A nanobody against Mycobacterial persistence regulator A

The starting design is a 120-residue nanobody that sits against a patch of loops and strands on Mycobacterial persistence regulator A, from Clostridia. All the structures and changes in binding described here come from computation, not experiment.

The target sequence, which may be one domain of the protein: MGKLLILSITDGEEQLLDKLKDFLAEAPGIEIVEPPATKHTLTFPGLELHLRKQTVKWRGRSLHLTHLEFFTLAYLARRPGWVFTQEQIYEAVWHEFPEHCGAAVANIISQLRRKMGPGNPIRTVPHSGYKFELPP

The starting nanobody: DVQLVESGGGLVQAGGSLRLSCAASGFTFSSSDMYWGRQAPGKGREWVSFINADGSSTAYASSVKGRFTISRDNAKNTLYLQMNNLKPEDTALYYCAKLNDDADGWTASWGQGTQVTVSS

In silico complex, binder last:
Amino acid sequence: MGKLLILSITDGEEQLLDKLKDFLAEAPGIEIVEPPATKHTLTFPGLELHLRKQTVKWRGRSLHLTHLEFFTLAYLARRPGWVFTQEQIYEAVWHEFPEHCGAAVANIISQLRRKMGPGNPIRTVPHSGYKFELPP
Amino acid sequence: DVQLVESGGGLVQAGGSLRLSCAASGFTFSSSDMYWGRQAPGKGREWVSFINADGSSTAYASSVKGRFTISRDNAKNTLYLQMNNLKPEDTALYYCAKLNDDADGWTASWGQGTQVTVSS
Repeated sequence: MGKLLILSITDGEEQLLDKLKDFLAEAPGIEIVEPPATKHTLTFPGLELHLRKQTVKWRGRSLHLTHLEFFTLAYLARRPGWVFTQEQIYEAVWHEFPEHCGAAVANIISQLRRKMGPGNPIRTVPHSGYKFELPP
Repeated sequence: DVQLVESGGGLVQAGGSLRLSCAASGFTFSSSDMYWGRQAPGKGREWVSFINADGSSTAYASSVKGRFTISRDNAKNTLYLQMNNLKPEDTALYYCAKLNDDADGWTASWGQGTQVTVSS
């Protein structure tokens, strides 16, 4: 991973990467540019997330995820390799203040892992939270 | 031990085609999901294409979609990547990888790679 990923911006992460690549190809000048479109599909080796349809294909099969399961997976997948706390996940997915949220998040992660099976991309980082990780 | 041996790389003019092969041994190839990855000089690895065990589902990185085609021959334990309309930015070490289904987490085994160089 190059230094182009050091900016922590919550929306349009792929759009930021594309803009950074353009800046590296040219003399830099930073202007505010409205993104023309939000990315609607996240793809990885063996995983497709269709954000508007809220559907998931994993290793050739469609997964039947609940609303909370889908948006938890999507939240983690938008920033592969980033560690998110239970509080961050809860707030992003439940849209509520994260008070006493650990059991709820842990249960959703457990259900995702069960539905995805062996080789799933969700890792627990002890004492820190969870991250989405796939092979290079 | 898992062994993956890539071949078919070489030097090609922009707009040209190459077909990569990956000979697999040491595991049940027909039960394993496979992918191609690549690494350009001075850059990180990136995935290129994915194919599931029976070949019923494929996927491609956006940079190669429409130009590259992944396939497999389970009878010959061989994975393929057909690369058409090659561009200089496709220059990289290409490697095949086996996705492991270990209960202890997601891992992959990969080969040594084959060099593809696309001249402008």

Numbering runs sequentially along each chain, with no antibody scheme. On one side of the interface, the nanobody's Asp33 in CDR1 and Asp101 in CDR3 form salt bridges with the target's Arg59. On the other, its Tyr35, Arg45 and Ala108 gather around the target's tail, Pro135 and Pro136. The nanobody's Trp47 and Phe50 cover the target from Thr43 to Gly46, while its Trp106 lies against target residues Trp58, Gly119, Leu134 and Pro135. Each variant makes one substitution in the current lead, the best design so far, and is compared with it.

The first variant puts aspartate in place of Ala103, in CDR3, and is predicted to bind better. The alanine has no lasting contact with the target, and the aspartate only grazes target Pro118, so the gain may be indirect. Elsewhere, the nanobody's Ser57 gains a hydrogen bond to target Lys57, its Leu99 settles against target Arg59, and its Trp106 reaches target Phe44, although its Ala108 leaves target Pro135. This variant becomes the current lead, and Asp103 is carried forward.

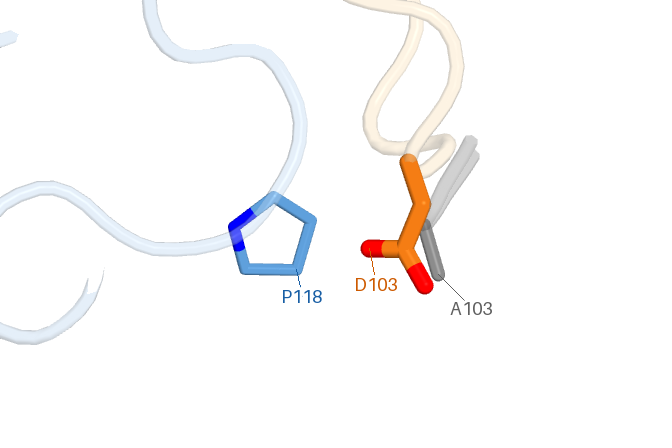
Aspartate in place of Ala103 near target Pro118, with the old side chain gray, the new one orange and the target blue. These views use one predicted model apiece and draw its polar contacts as dashes; only those that persist from model to model count as bonds in the text.

Lysine in place of Asp33, in CDR1, scores far below the current lead. The aspartate rests against target Arg59 and pairs with its charge, whereas the lysine variant has no reliably predicted pose. Trading a salt bridge for two neighboring positive charges is the likely problem.

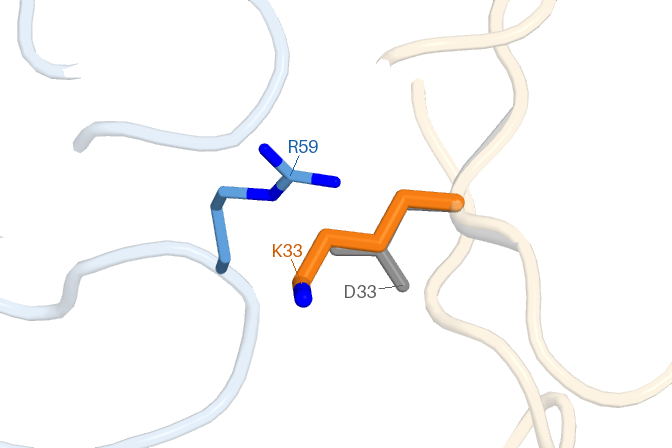
Lysine in place of Asp33, overlaid on the earlier design's pose, with target Arg59.

With serine in place of Asp101, in CDR3, the nanobody is predicted to bind far worse. Asp101 supplies the other salt bridge to target Arg59, and without it the complex cannot be modelled with confidence. Serine can form hydrogen bonds, but a short, neutral side chain apparently cannot stand in for the carboxylate.

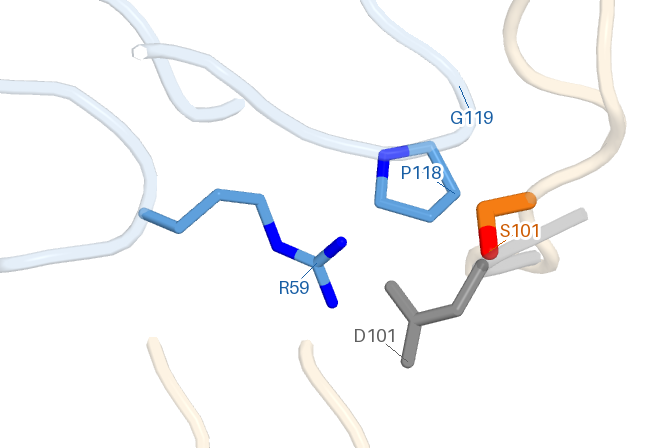
Serine in place of Asp101, with target Arg59, Pro118 and Gly119.

Aspartate in place of Thr107, also in CDR3, is strongly disfavored by the calculation. The threonine only brushes target Pro136, and the variant's placement is uncertain. So light a contact does not explain so large a drop, though the added charge may disturb the loop beside the nanobody's Trp106.

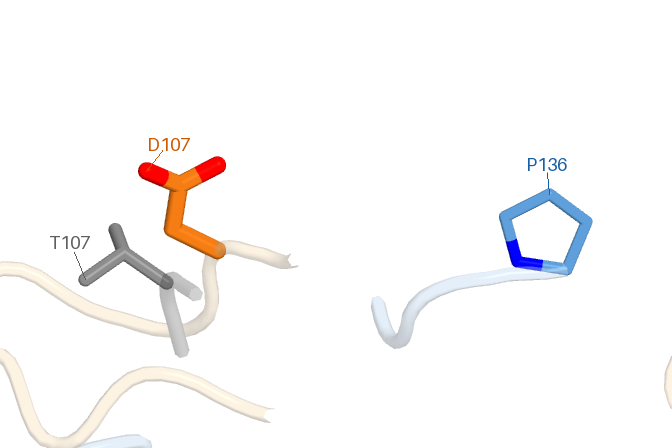
Aspartate in place of Thr107, with target Pro136.

In CDR2, threonine in place of Phe50 scores far below the current lead. The phenyl ring lies against the target's Pro45, Gly46 and Arg59, and no dependable pose emerges without it. Threonine is probably too small to span that surface, where a flat ring can meet both a proline and the exposed backbone of a glycine.

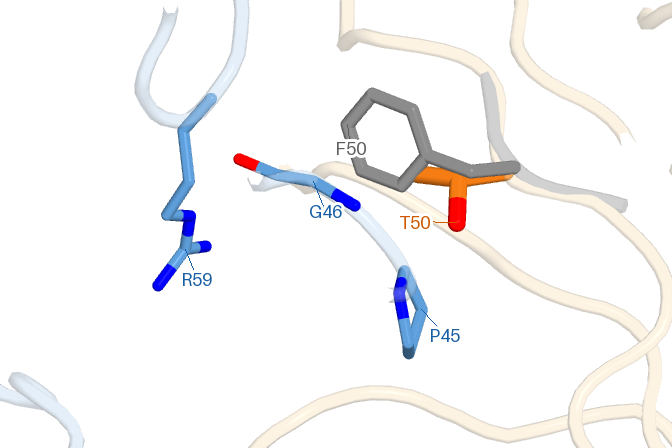
Threonine in place of Phe50, overlaid on the earlier design's pose, with target Pro45, Gly46 and Arg59.

A variant with tyrosine in place of Asp33 is predicted to bind far worse. The substitution removes a charged partner of target Arg59 and leaves the binding mode unresolved. An aromatic ring can in principle stack on arginine, but this result and the lysine one together suggest that the position needs a small, negative side chain.

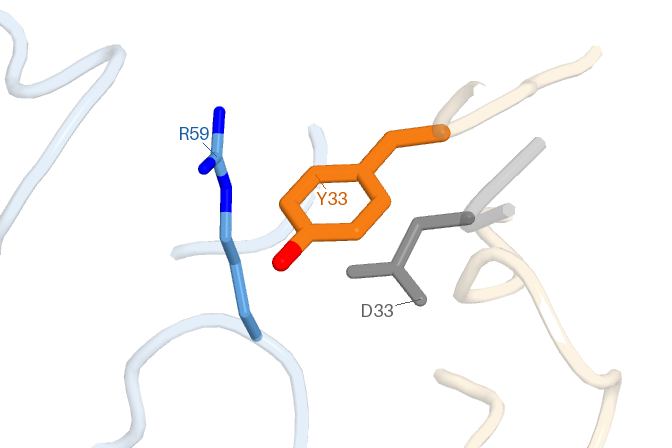
Tyrosine in place of Asp33, with target Arg59.

The calculation also strongly disfavors arginine in place of Phe50. No convincing arrangement replaces the ring's contacts with target Pro45, Gly46 and Arg59. Arginine has the bulk that threonine lacks, but would bring positive charge close to the target's own arginine. Both results point toward a nonpolar ring here.

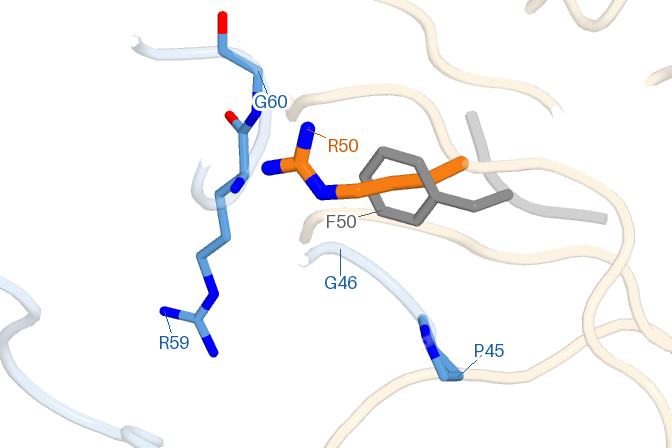
Arginine in place of Phe50, with target Pro45, Gly46, Arg59 and Gly60.

Methionine in place of Asp101 scores far below the current lead. It cannot make the aspartate's salt bridge to target Arg59, and the variant has no trustworthy pose. Since a small polar side chain and a longer nonpolar one both fare badly, the missing charge is the simplest explanation.

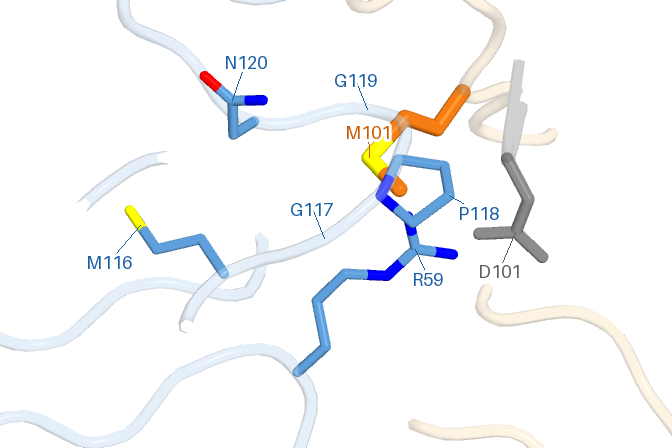
Methionine in place of Asp101, overlaid on the earlier design's pose, with target Arg59 and Met116 through Asn120.

Toward the end of CDR3, tyrosine in place of Ala108 is predicted to bind much worse. In the current lead, the alanine sits against target Pro136, while the tyrosine variant cannot be placed reliably. A spot that suits a methyl group may have no room for a ring.

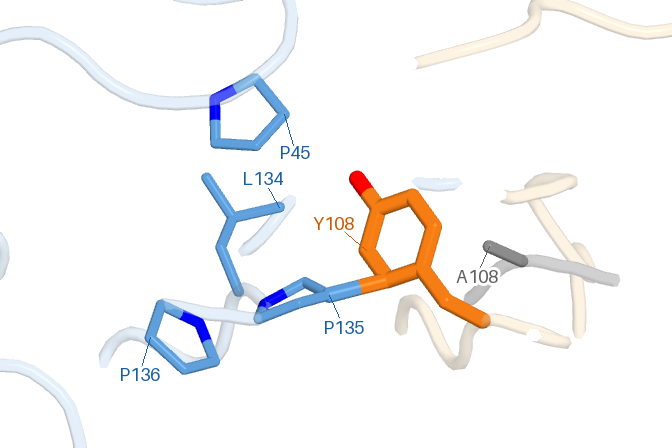
Tyrosine in place of Ala108, with target Pro45, Leu134, Pro135 and Pro136.

Valine in place of Gly105, in CDR3, scores below the current lead. The glycine makes glancing contact with target Gly119 and Asn120. Valine rests against target Arg123, but the nanobody's neighboring Trp106 loses its contact with target Phe44. The stiff, branched side chain may shift the loop, costing more next door than it gains for itself.

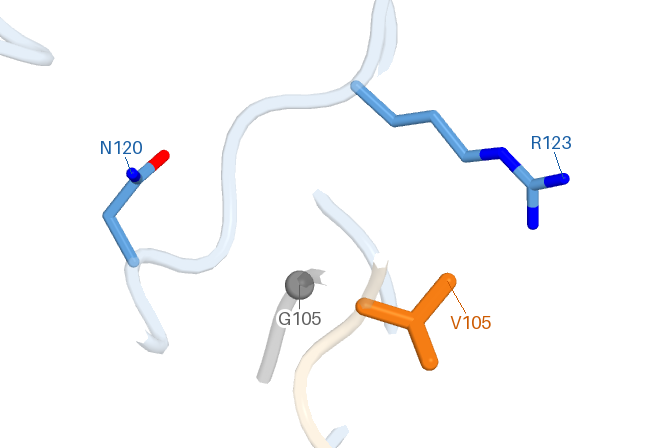
Valine in place of Gly105, with target Asn120 and Arg123.

Glutamate in place of Leu99, early in CDR3, is heavily disfavored by the calculation. Leucine lies against target Arg59, and the glutamate variant yields no clear pose. Another acid near an arginine might look attractive, but two nanobody aspartates already pair with it. The glutamate probably crowds like charges together while removing nonpolar packing.

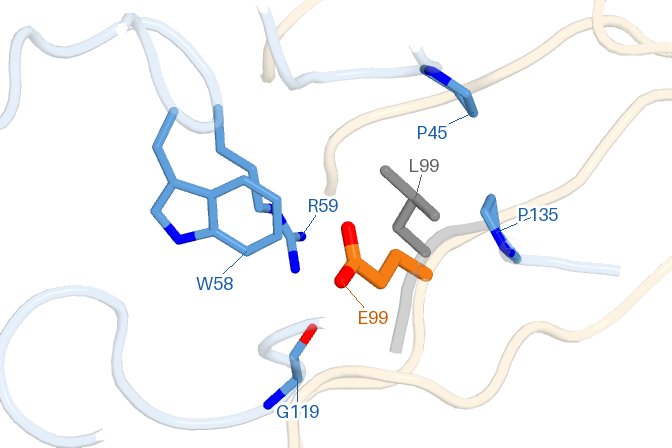
Glutamate in place of Leu99, overlaid on the earlier design's pose, with target Pro45, Trp58, Arg59, Gly119 and Pro135.

With arginine in place of Tyr35, in CDR1, predicted binding is far worse. In the current lead, the tyrosine leans on target Pro45 and hydrogen bonds to the backbone of target Pro136. The variant's pose is too uncertain to read. Arginine can donate hydrogen bonds, but its flexible, charged side chain seems a poor match for these prolines.

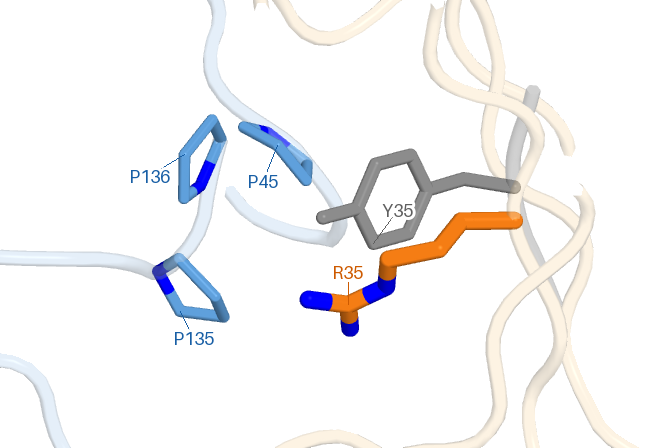
Arginine in place of Tyr35, with target Pro45, Pro135 and Pro136.

Threonine in place of Tyr35 likewise scores far below the current lead, again with no well-defined complex. Threonine keeps a hydroxyl but holds it much closer to the backbone. Touching target Pro45 while bonding to target Pro136 probably takes both the ring and the reach of tyrosine.

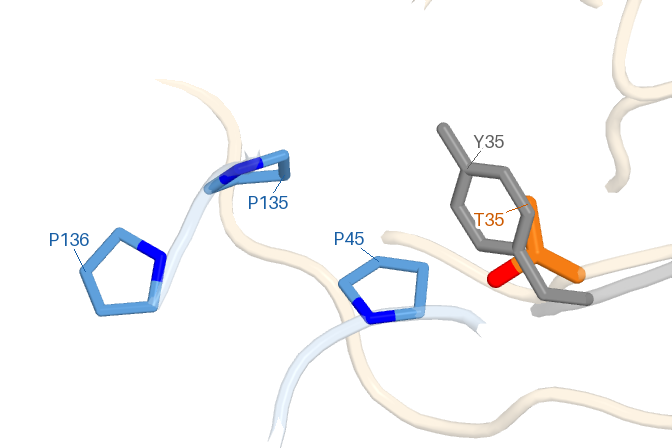
Threonine in place of Tyr35, with target Pro45, Pro135 and Pro136.

Alanine in place of Thr107 is predicted to bind worse. The threonine's faint contact with target Pro136 disappears, and the surroundings rearrange. The nanobody's Tyr35 loses its hydrogen bond to that proline, while its Trp47 gains a backbone bond there. Its Trp106 picks up target Glu133 but gives up target Phe44 and Pro45. Together with the aspartate result, this suggests that Thr107 helps position its neighbors.

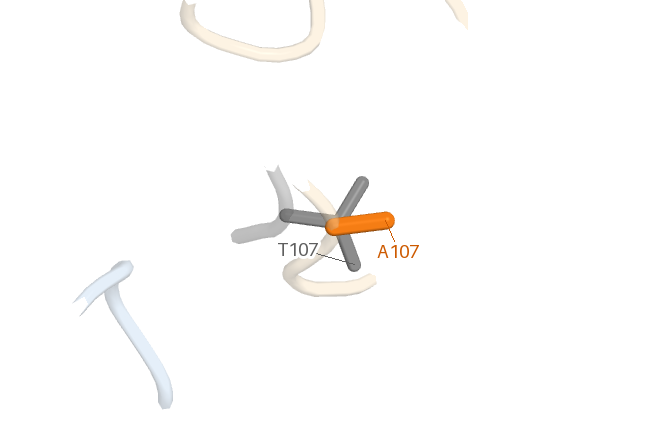
Alanine in place of Thr107, with the old nanobody overlaid on the new pose and no target residue near enough to draw.

Tyrosine in place of Asn100, in CDR3, is strongly disfavored by the calculation. The asparagine only skims target Arg59 and Gly119, and the variant has no credible pose. Those contacts leave the drop unexplained, although a bulky ring could alter the loop's shape.

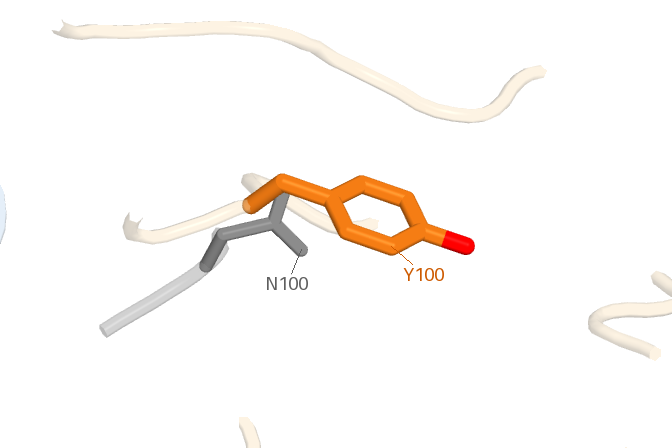
Tyrosine in place of Asn100, with no target residue near enough to draw.

Lysine in place of Gly105 is predicted to bind far better. It keeps the glycine's light contacts with target Gly119 and Asn120 and adds equally light ones with target Arg123 and Glu133. Next door, the nanobody's Trp106 gains a backbone hydrogen bond to target Glu133 and packs against both that residue and target Pro136. In exchange, the nanobody's Phe50 and Trp106 leave target Pro45, and its Ser57 loses the bond to target Lys57. Unlike valine, lysine is long, flexible and positive, so it may draw the loop toward the target's Glu133, although no salt bridge appears. This variant becomes the current lead.

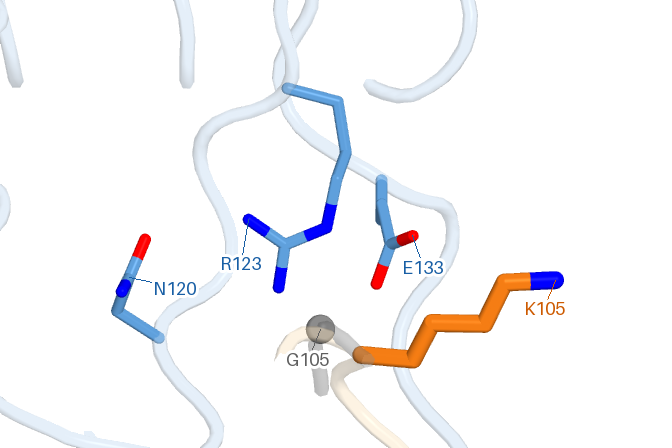
Lysine in place of Gly105, with target Asn120, Arg123 and Glu133.

The best design overall carries aspartate in place of Ala103 and lysine in place of Gly105. It is predicted to bind far better than the start, with a confidently modelled interface.

Its sequence: DVQLVESGGGLVQAGGSLRLSCAASGFTFSSSDMYWGRQAPGKGREWVSFINADGSSTAYASSVKGRFTISRDNAKNTLYLQMNNLKPEDTALYYCAKLNDDDDKWTASWGQGTQVTVSS

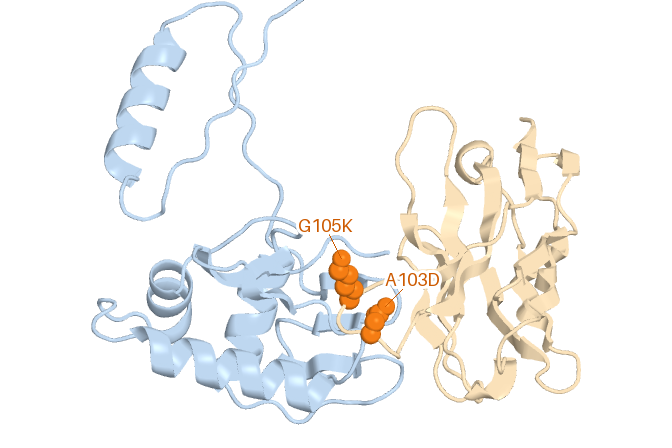
The whole final complex, with the target pale blue, the nanobody pale orange and its substituted side chains, Asp103 and Lys105, as orange spheres.

The predictions favor a binder that surrounds the target's Arg59 with both charge and nonpolar surface: aspartates at nanobody positions 33 and 101 for salt bridges, and Leu99 and Phe50 for packing. Around the target's Phe44, Pro45 and proline tail, they favor aromatic side chains. The nanobody's Tyr35 offers a ring and a hydrogen bond, and its Trp47 and Trp106 make broad contacts, though neither tryptophan is tested by substitution. In CDR3, they favor Asp103 and Lys105, which seem to help largely through the contacts of other residues, along with keeping Asn100, Thr107 and the small Ala108.

On the nanobody, the predictions argue against removing either salt bridge, giving up the rings at 35 and 50, adding acid at 99 or 107, and trimming 107 to alanine. They also disfavor valine at 105 and a bulky ring at 100 or 108.